Student: The target is a PIN domain-containing protein from Actinomycetes, and the binder is a 65-residue minibinder.
Target sequence: MTVNKPPILFIDTSILTNLLNVPGKNQDRAEVNEDFKLYRQQGAQFILPITAVIETGNHIAHLPDGKMRREIAEKFRAILQQVVDGKTPWLLHDFDWDKDFLKLFLAGASSGSSYVELAVQQVGAGDLCILTEKDIFARKDIPGEVEVWTLDHGLDART
Starting binder sequence: QDIFEYEPNEEGLKNNLAYVKQEYYAKYGSSATPESLRAYVREIRKYLFAGYTDEIIEEALRLIQ

Modelled complex:
């Protein structure tokens, strides 16, 4: 009998906006929804990194249509409530914003390049924060494959 | 909001318990016992088994023993 290493996936902003069907940021929704279902069949657990929460919240708040803005904000609230309540498939990553986080961030996390070199290469600080958070989580040595789920090649190339 | 609601996934539960058992015994060898495995699963419960009740997890553990 074949068993699979369960994925533990940090969801970046591009995935989250598709899952929430955010207007203008939902062109890959069918693919993302299908992949979400497949990941759940593999036993996946999902983490919403702080930068994805902030960026998605900003996208929602800037929607021009008030009815749509309310509708999507309510969807996002419900997901965040599930994270708070410890409901599958959502994991809460309770990490500290502290010296260890910043030292790892400045070293470029597991990317192989320092923060300065990454910035020179136009890698955003949000992407590096996700990678840093993932690397901190990976220290827990939970039996699963800790990865970033993204549509962007830049972040995907560093995970 | 059906996409984001929790739905128990029996296939994923079985996979995750089987994988955890496999890795635990590989790591600890002869010092691993069914009781120490159960304690470990409870320790990591919130990471791979969130949303499943203790009863469901214990029953699934019994079945893969």
């Amino acid at each position: 009998m074949t068993v699979n290493k369960p994925p533990i996936l940090f969801i970046d902003t591009s995935i989250l906006t598709n899952l929430l069907n955010v207007p203008g940021k939902n062109q890959d929704r069918a693919e993302v929804n299908e992949d979400f279902k497949l990941y759940r069949q593999q036993g996946a657990q999902f983490i919403l990194p702080i930068t994805a929460v902030i960026e998605t919240g900003n996208h929602i708040a800037h929607l021009p249509d008030g009815k749509m803005r309310r509708e999507i904000a309510e969807k996002f609230r419900a997901i965040l409530q599930q994270v708070v309540d410890g409901k599958t498939p959502w994991l809460l990553h309770d990490f500290d914003w502290d010296k260890d986080f910043l030292k790892l961030f400045l070293a470029g996390a597991s990317s192989g390049s320092s923060y300065v070199e990454l910035a020179v290469q136009q890698v955003g600080a949000g992407d590096l924060c996700i990678l840093t958070e993932k690397d901190i989580f990976a220290r827990k040595d939970i039996p699963g494959e800790v990865e970033v789920w993204t549509l962007d090649h830049g972040l995907d190339a560093r995970t | 909001q059906d996409i984001f609601e929790y739905e128990p996934n029996e296939e994923g539960l079985k996979n995750n318990l089987a994988y955890v058992k496999q890795e635990y015994y590989a790591k600890y060898g002869s010092s691993a016992t069914p009781e120490s495995l159960r304690a470990y699963v409870r320790e990591i419960r919130k990471y791979l088994f969130a949303g499943y009740t203790d009863e469901i997890i214990e029953e699934a553990l019994r079945l893969i023993q």

Tutor: Keep in mind that the structures here are modelled, and every verdict on binding rests on computed scoring of the interface, not on experiment.

Student: How would changing Phe4 to Leu together with Glu5 to Asp alter the binder's engagement with the target?

Tutor: It is predicted to leave engagement about the same, so the working design stays as it is. Both residues sit in the binder's N-terminal loop. Phe4 lies against the target's Leu19, Leu20, Ile79 and Trp90, and its backbone hydrogen-bonds to Gln82. Leu4 loses that bond and rests on Lys75, Ala78 and Ile79 instead. Residue 5 has only slight contact with Arg40 either way. Perhaps leucine, still greasy, finds enough nonpolar surface to compensate, but the two changes can't be separated.

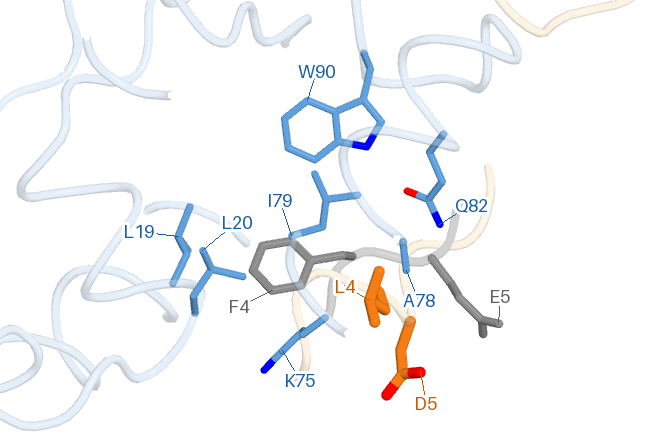
Close-up of Phe4 to Leu and Glu5 to Asp, with the old side chains gray, the new ones orange and target residues such as Leu19, Ile79 and Trp90 blue. In every panel, a dashed line is a polar contact in that particular model; only those that persist from model to model count as bonds in the text.

Student: True or false: Tyr19 to His would boost the binder's affinity for the target.

Tutor: False; predicted affinity drops by a large margin, and the change is not kept. Tyr19, on the binder's first helix, spreads over the target's Val3, Asn4, Lys5, Pro6 and Pro143. With His19, the model no longer places the binder with any confidence. A likely reason is that histidine's smaller, more polar ring is a poor replacement for tyrosine's broad aromatic face.

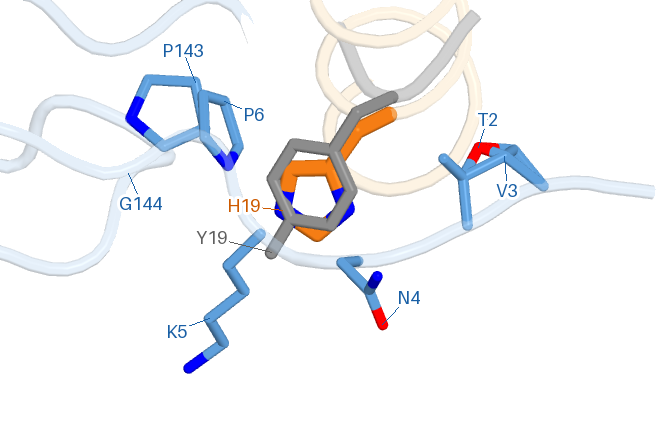
Close-up of Tyr19 to His, with target residues including Val3, Lys5, Pro6 and Pro143.

Student: What's the binding verdict on Tyr6 to Phe combined with Arg45 to Lys?

Tutor: Favorable: stronger predicted binding, and this mutant becomes the working design. Tyr6, in the N-terminal loop, touches the target's Thr88; Phe6 touches Thr88 and Pro89. Residue 45, on the second helix, has no steady target contact before or after. Losing a polar hydroxyl may suit the nonpolar face of Pro89, but the changes arrive together, so neither can claim the gain yet.

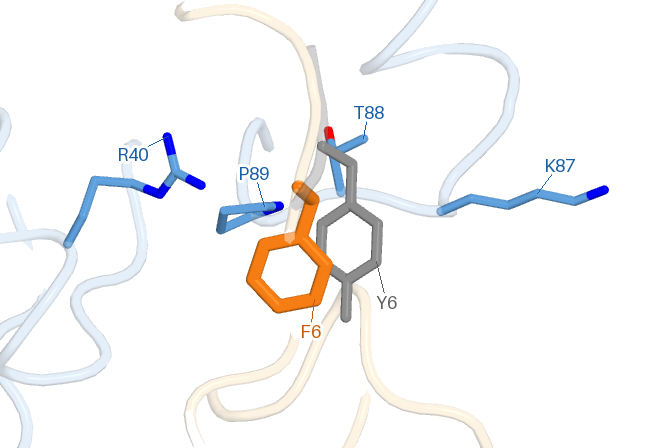
Close-up of Tyr6 to Phe, with the target's Arg40, Lys87, Thr88 and Pro89.

Student: Next is Leu37 to Phe. Pick the right word for this variant's binding: stronger or weaker?

Tutor: Stronger, by prediction, and the change is carried forward. Yet residue 37, on the second helix, makes no steady target contact as leucine or as phenylalanine. The differences appear on the first helix: Asn15 now touches the target's Thr2 and pairs backbone to backbone with Asn4, while Ala18 loses Val3 and Tyr19 loses Pro6. The contacts don't explain how a residue away from the interface produces the benefit.

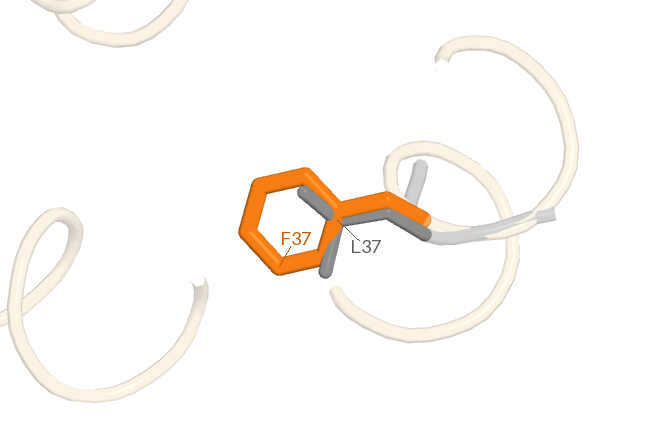
Close-up of Leu37 to Phe, where no target residue is close enough to be drawn.

Student: Would Asn9 to Ile be a step backward for this binder?

Tutor: Yes, predicted binding worsens greatly, so the working design keeps Asn9. In the N-terminal loop, Asn9 uses its side chain to hydrogen-bond to the backbone of the target's Gln41. Ile9 has no steady contact, and the whole modelled pose shifts. Isoleucine's side chain can't form hydrogen bonds, so losing that polar link is a plausible cause.

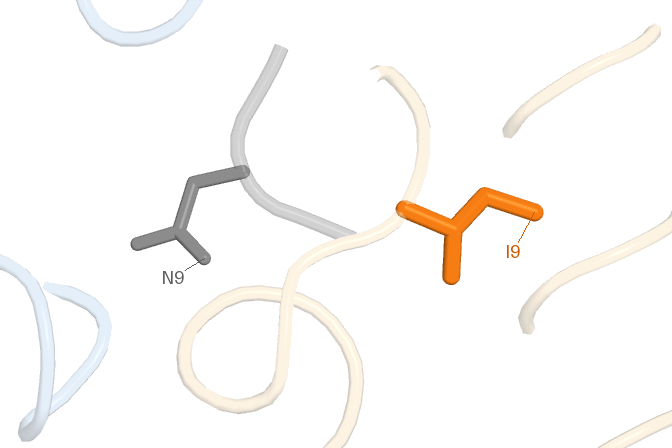
Close-up of Asn9 to Ile, with the old binder laid onto the new pose and no target residue close enough to be drawn.

Student: How would Asn16 to Asp plus Gln22 to Met change engagement with the target?

Tutor: It is predicted to weaken engagement severely; neither change is kept. Both sit on the first helix. Asn16's side chain hydrogen-bonds to the backbones of the target's Asn4 and Gln42, and it also rests on Pro6. Gln22 only grazes Val3. In the mutant, the model finds no trustworthy placement. Swapping Asn16's neutral amide for a negative charge is the likelier culprit, given how much more that residue does, but this pairing can't prove it.

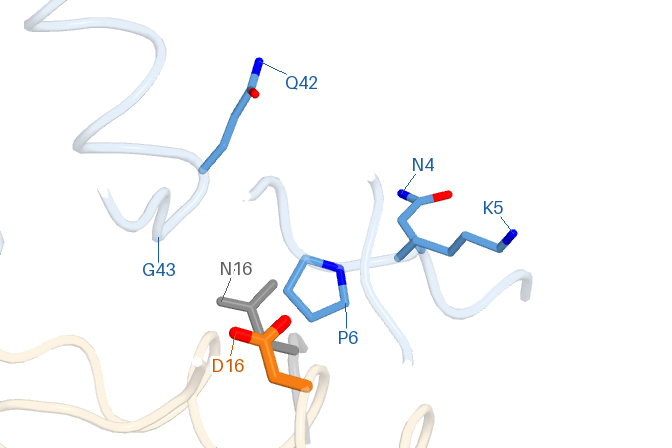
Close-up of Asn16 to Asp, with target residues including Asn4, Pro6, Gln42 and Gly43.

Student: True or false: Leu48 to Tyr would boost the binder's affinity.

Tutor: False; predicted affinity goes down, and by a lot. The working design is unchanged. Leu48, on the second helix, nestles against the target's Pro6, Ile8, Ile142 and Pro143, while its backbone hydrogen-bonds to Gln45. Tyr48 still touches all four residues but loses the backbone bond. Its bulkier, more polar side chain may fit poorly where a compact greasy one sat.

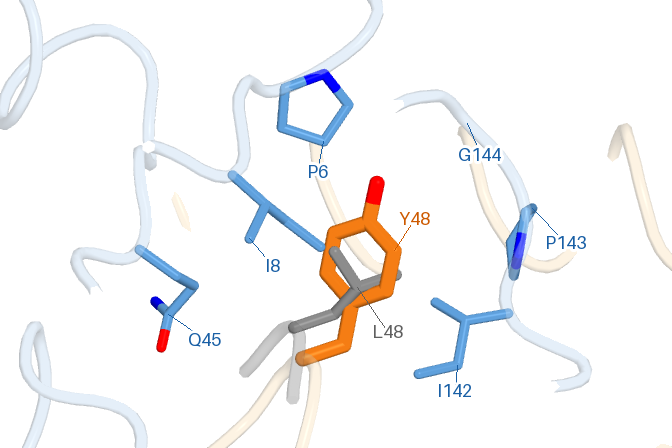
Close-up of Leu48 to Tyr, with target residues including Pro6, Ile8, Gln45, Ile142 and Pro143.

Student: What's the verdict on Tyr47 to Trp?

Tutor: Unfavorable: much weaker predicted binding, so Tyr47 stays. On the second helix, it lies against the target's Phe137, Lys140 and Ile142. Trp47 keeps all three and adds His93, so its own contacts don't account for the loss. One possibility is that the larger ring crowds its surroundings: Phe6 loses Pro89 and Asn15 loses Thr2 in the same model.

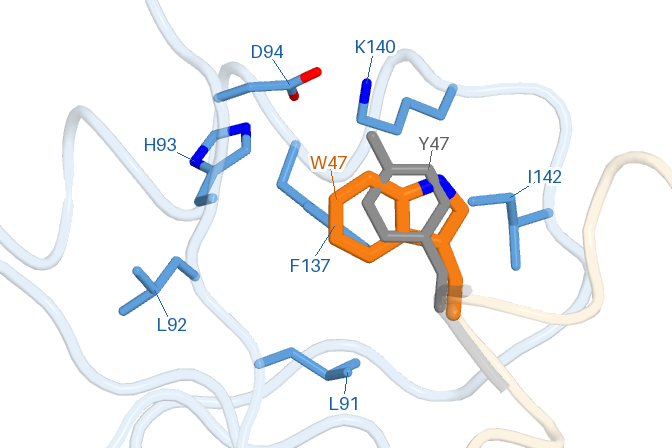
Close-up of Tyr47 to Trp, with target residues including His93, Phe137, Lys140 and Ile142.

Student: Take Ala50 to Pro. Is the variant's binding stronger or weaker?

Tutor: Weaker, and the predicted drop is large; the change is dropped. Ala50 sits in the loop after the second helix, where its backbone hydrogen-bonds to the target's Gln45. Pro50 touches Gln45 and Thr88 but no longer makes that bond. Proline's rigid ring restricts the backbone, which probably matters at a position whose job is a backbone contact.

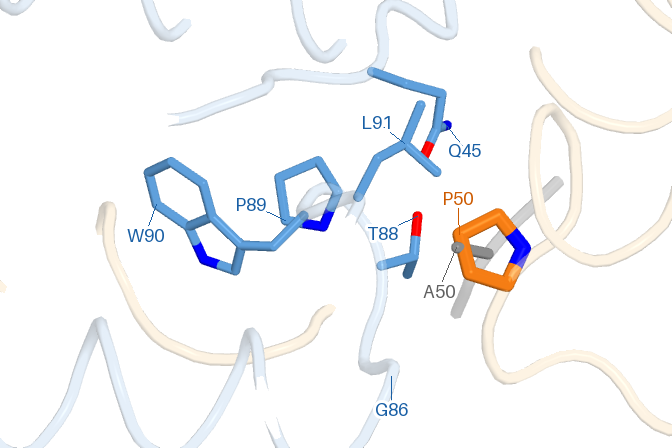
Close-up of Ala50 to Pro, with target residues including Gln45, Thr88, Pro89 and Leu91.

Student: Would Ile44 to Thr be a step backward?

Tutor: Yes, predicted binding is far worse, and Ile44 remains. This second-helix residue presses against the target's Ile142 and Pro143. Thr44 has only faint contact with Asp141 and Ile142. Threonine is smaller and more polar, so it likely gives up greasy contact that this patch rewards.

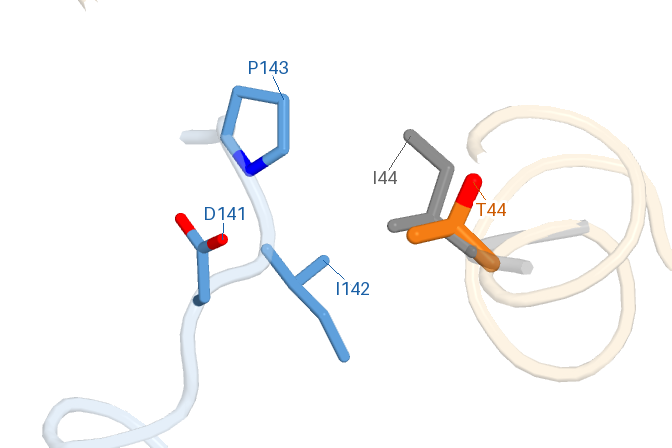
Close-up of Ile44 to Thr, with the target's Asp141, Ile142 and Pro143.

Student: Back to position 47: how would Tyr47 to His change engagement?

Tutor: It is predicted to weaken engagement sharply, so the working design still carries Tyr47. His47 touches the same Phe137, Lys140 and Ile142 on the target, so again the local contacts don't explain the result. Elsewhere, Phe4 loses its backbone bond to Gln82. Tryptophan is larger than tyrosine and histidine is smaller and more polar; perhaps tyrosine's particular balance of size and polarity suits the site.

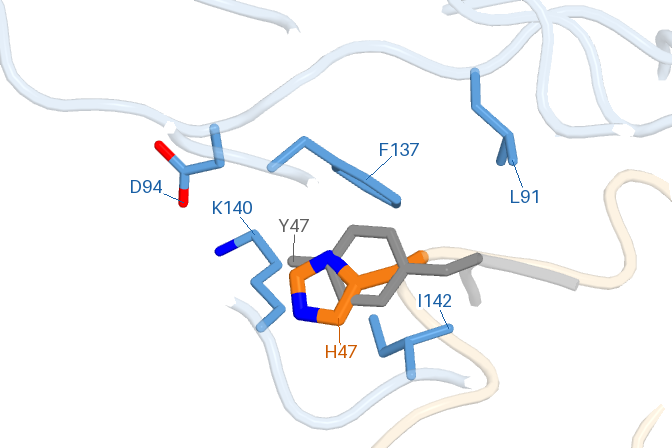
Close-up of Tyr47 to His, with target residues including Leu91, Phe137, Lys140 and Ile142.

Student: True or false: Gly12 to Ile would boost affinity for the target.

Tutor: True, predicted affinity goes up, and this mutant becomes the working design. Gly12, on the first helix, has no steady target contact. Ile12 rests on the target's Gln41, and the binder's Glu23 also gains contact with Pro143. The simplest inference is that a real side chain covers target surface that glycine leaves bare.

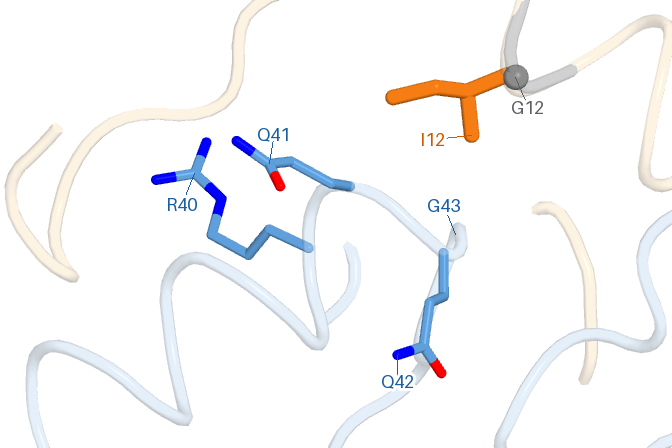
Close-up of Gly12 to Ile, with the target's Arg40, Gln41, Gln42 and Gly43.

Student: What's the verdict on Ile12 to His combined with Tyr19 to His?

Tutor: Unfavorable: far weaker predicted binding, and neither change is kept. The mutant puts at risk Ile12's contact with the target's Gln41 and Tyr19's cover over Val3, Asn4, Lys5 and Pro143. The model again gives no reliable placement. Tyr19 to His had the same effect alone, so it may be enough to explain this failure; what histidine does at position 12 stays unknown.

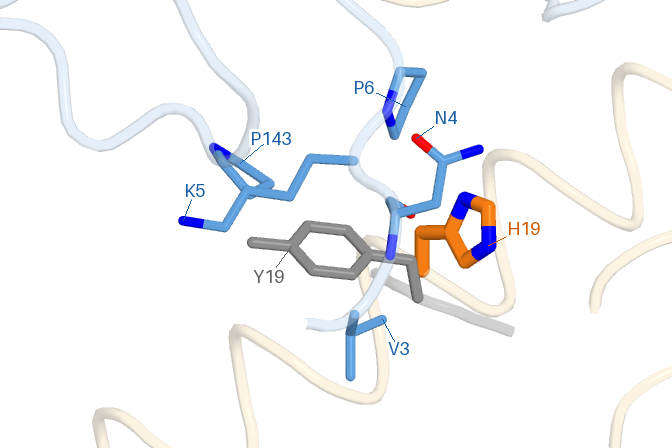
Close-up of Tyr19 to His, with the target's Val3, Asn4, Lys5, Pro6 and Pro143.

Student: And Asp2 to Gln with Ile44 to Val: stronger or weaker?

Tutor: Neither; the prediction is about equal, so the working design stands. In the N-terminal loop, Asp2 only brushes the target's Phe36 and Arg40, whereas Gln2 gains a backbone hydrogen bond to Arg40. On the second helix, Val44 keeps Ile142 but loses Pro143. Valine is greasy like isoleucine, only smaller, which may limit the damage; a gain at position 2 could also be hiding a loss at 44.

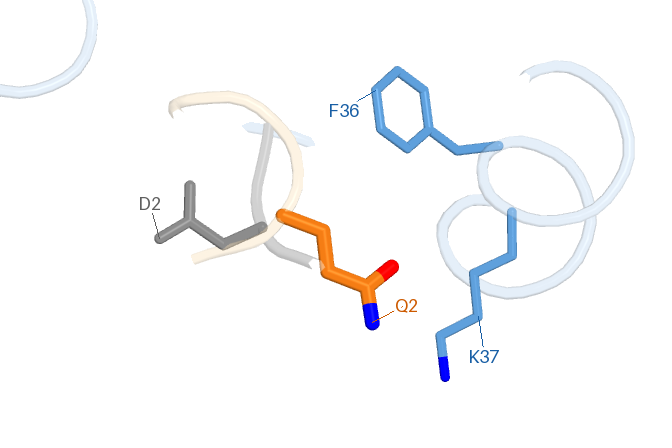
Close-up of Asp2 to Gln, with the target's Phe36 and Lys37.

Student: Would Phe6 to Tyr, restoring the original residue, be a step backward?

Tutor: Yes, predicted binding worsens greatly, and Phe6 is retained. Phe6 touches the target's Thr88 and Pro89; Tyr6 trades Thr88 for Arg40, and Ile3 loses its backbone bond to Trp90. The added hydroxyl is the only chemical difference, so its polarity probably doesn't suit this spot. That supports a role for Phe6 in the earlier paired gain, though Lys45's share remains unknown.

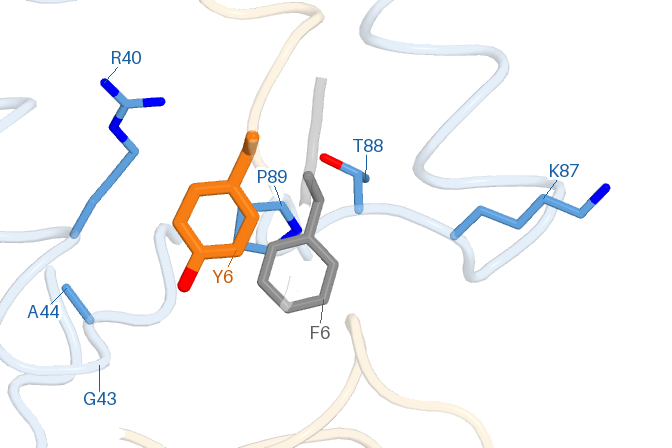
Close-up of Phe6 to Tyr, with target residues including Arg40, Thr88 and Pro89.

Student: How would Ala50 to Ser plus Gly51 to Asn change engagement?

Tutor: It is predicted to weaken engagement, clearly though not drastically, and the working design is kept. In the loop after the second helix, Ala50 rests on the target's Leu91 and its backbone bonds to Gln45. Ser50 retains only weak contact with either. Asn51 does gain a side-chain hydrogen bond to the backbone of Thr88, where Gly51 had little contact. That new bond apparently doesn't repay the losses, but the two effects aren't isolated.

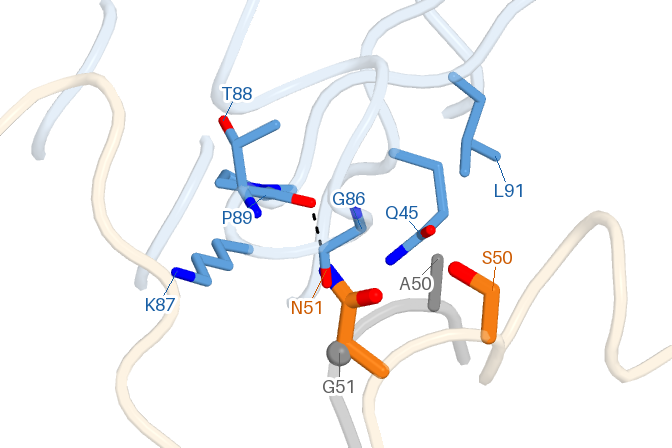
Close-up of Gly51 to Asn and Ala50 to Ser, with target residues including Gln45, Thr88 and Leu91.

Student: True or false: Leu48 to Gln with Leu63 to Phe would boost affinity.

Tutor: False; predicted affinity falls steeply, and both changes are rejected. On the second helix, Gln48 keeps the target's Ile8 and Ile142 but loses its packing against Pro6 and Pro143 and its backbone bond to Gln45. Its side chain gains a hydrogen bond to the backbone of Pro143. Residue 63, on the third helix, has no steady contact either way. A polar side chain in Leu48's greasy site is the likely problem, though the pairing leaves some doubt.

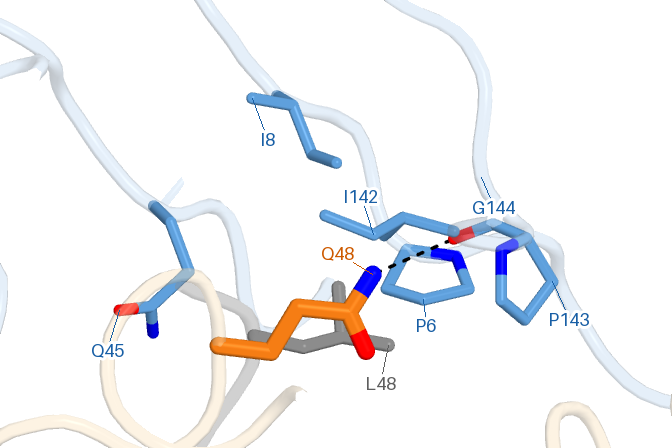
Close-up of Leu48 to Gln, with target residues including Pro6, Ile8, Gln45, Ile142 and Pro143.

Student: What's the verdict on Asn16 to Arg?

Tutor: Unfavorable: much weaker predicted binding, so Asn16 stays. Arg16 still touches the target's Pro6, but its side chain bonds to the backbone of Gly43 rather than those of Asn4 and Gln42. Nearby, Asn15 loses Thr2 and its backbone pairing with Asn4, and Ile12 loses Gln41. A long, charged side chain seems a poor substitute for a compact neutral amide.

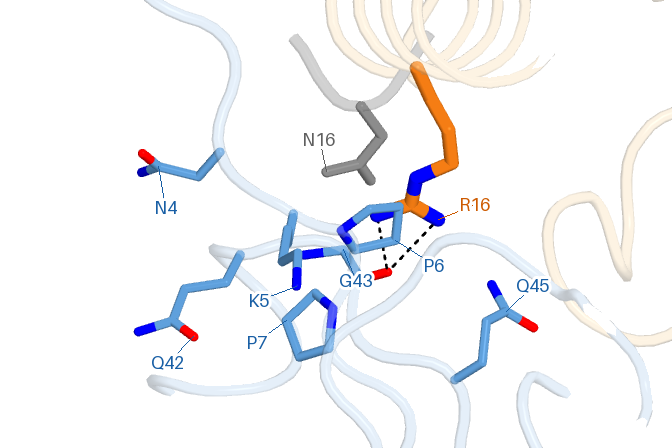
Close-up of Asn16 to Arg, with target residues including Asn4, Pro6, Gln42 and Gly43.

Student: Which design comes out best overall?

Tutor: The one carrying Tyr6 to Phe, Arg45 to Lys, Leu37 to Phe and Gly12 to Ile. It is predicted to bind far better than the start, with a confidently modelled interface.
Final binder sequence: QDIFEFEPNEEILKNNLAYVKQEYYAKYGSSATPESFRAYVREIKKYLFAGYTDEIIEEALRLIQ

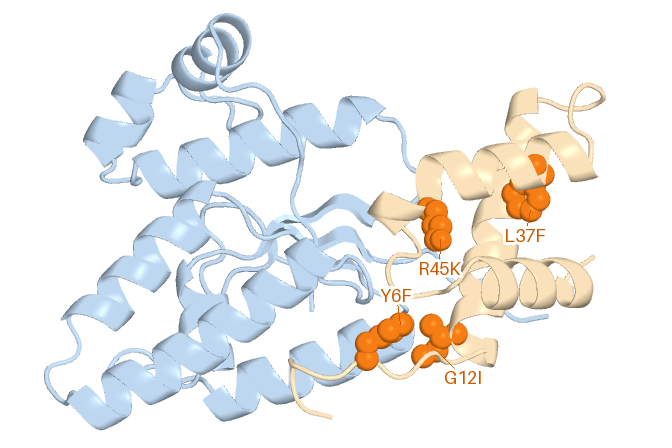
The whole final complex, with the target pale blue, the binder pale orange and the side chains that differ from the start shown as orange spheres.

Student: So what does this target want from a binder?

Tutor: The predictions favor a greasy second-helix face against the target's Pro6, Ile8, Ile142 and Pro143. Leucine is favored at 48, where tyrosine fails alone and glutamine fails in a pair. Position 44 wants a greasy side chain: isoleucine serves, threonine fails, and valine is tolerated only alongside another change. Tyrosine is favored at 47 over tryptophan or histidine, for reasons the contacts leave open.

On the first helix, keep Tyr19 broad and aromatic over Val3, Asn4, Lys5 and Pro143. Keep Asn16 a neutral amide: arginine fails alone, and aspartate fails in a pair. Isoleucine at 12 adds useful cover over Gln41.

In the N-terminal loop, phenylalanine beats tyrosine at 6, and Asn9 should keep its polar side chain near Gln41. Position 4 accepts leucine in a paired change without apparent cost. At 50, protect the backbone bond to Gln45: avoid proline, and treat serine with caution, since it was tried only with a change at 51. Finally, Phe37 helps without touching the target, a reminder that contacts alone don't explain every prediction.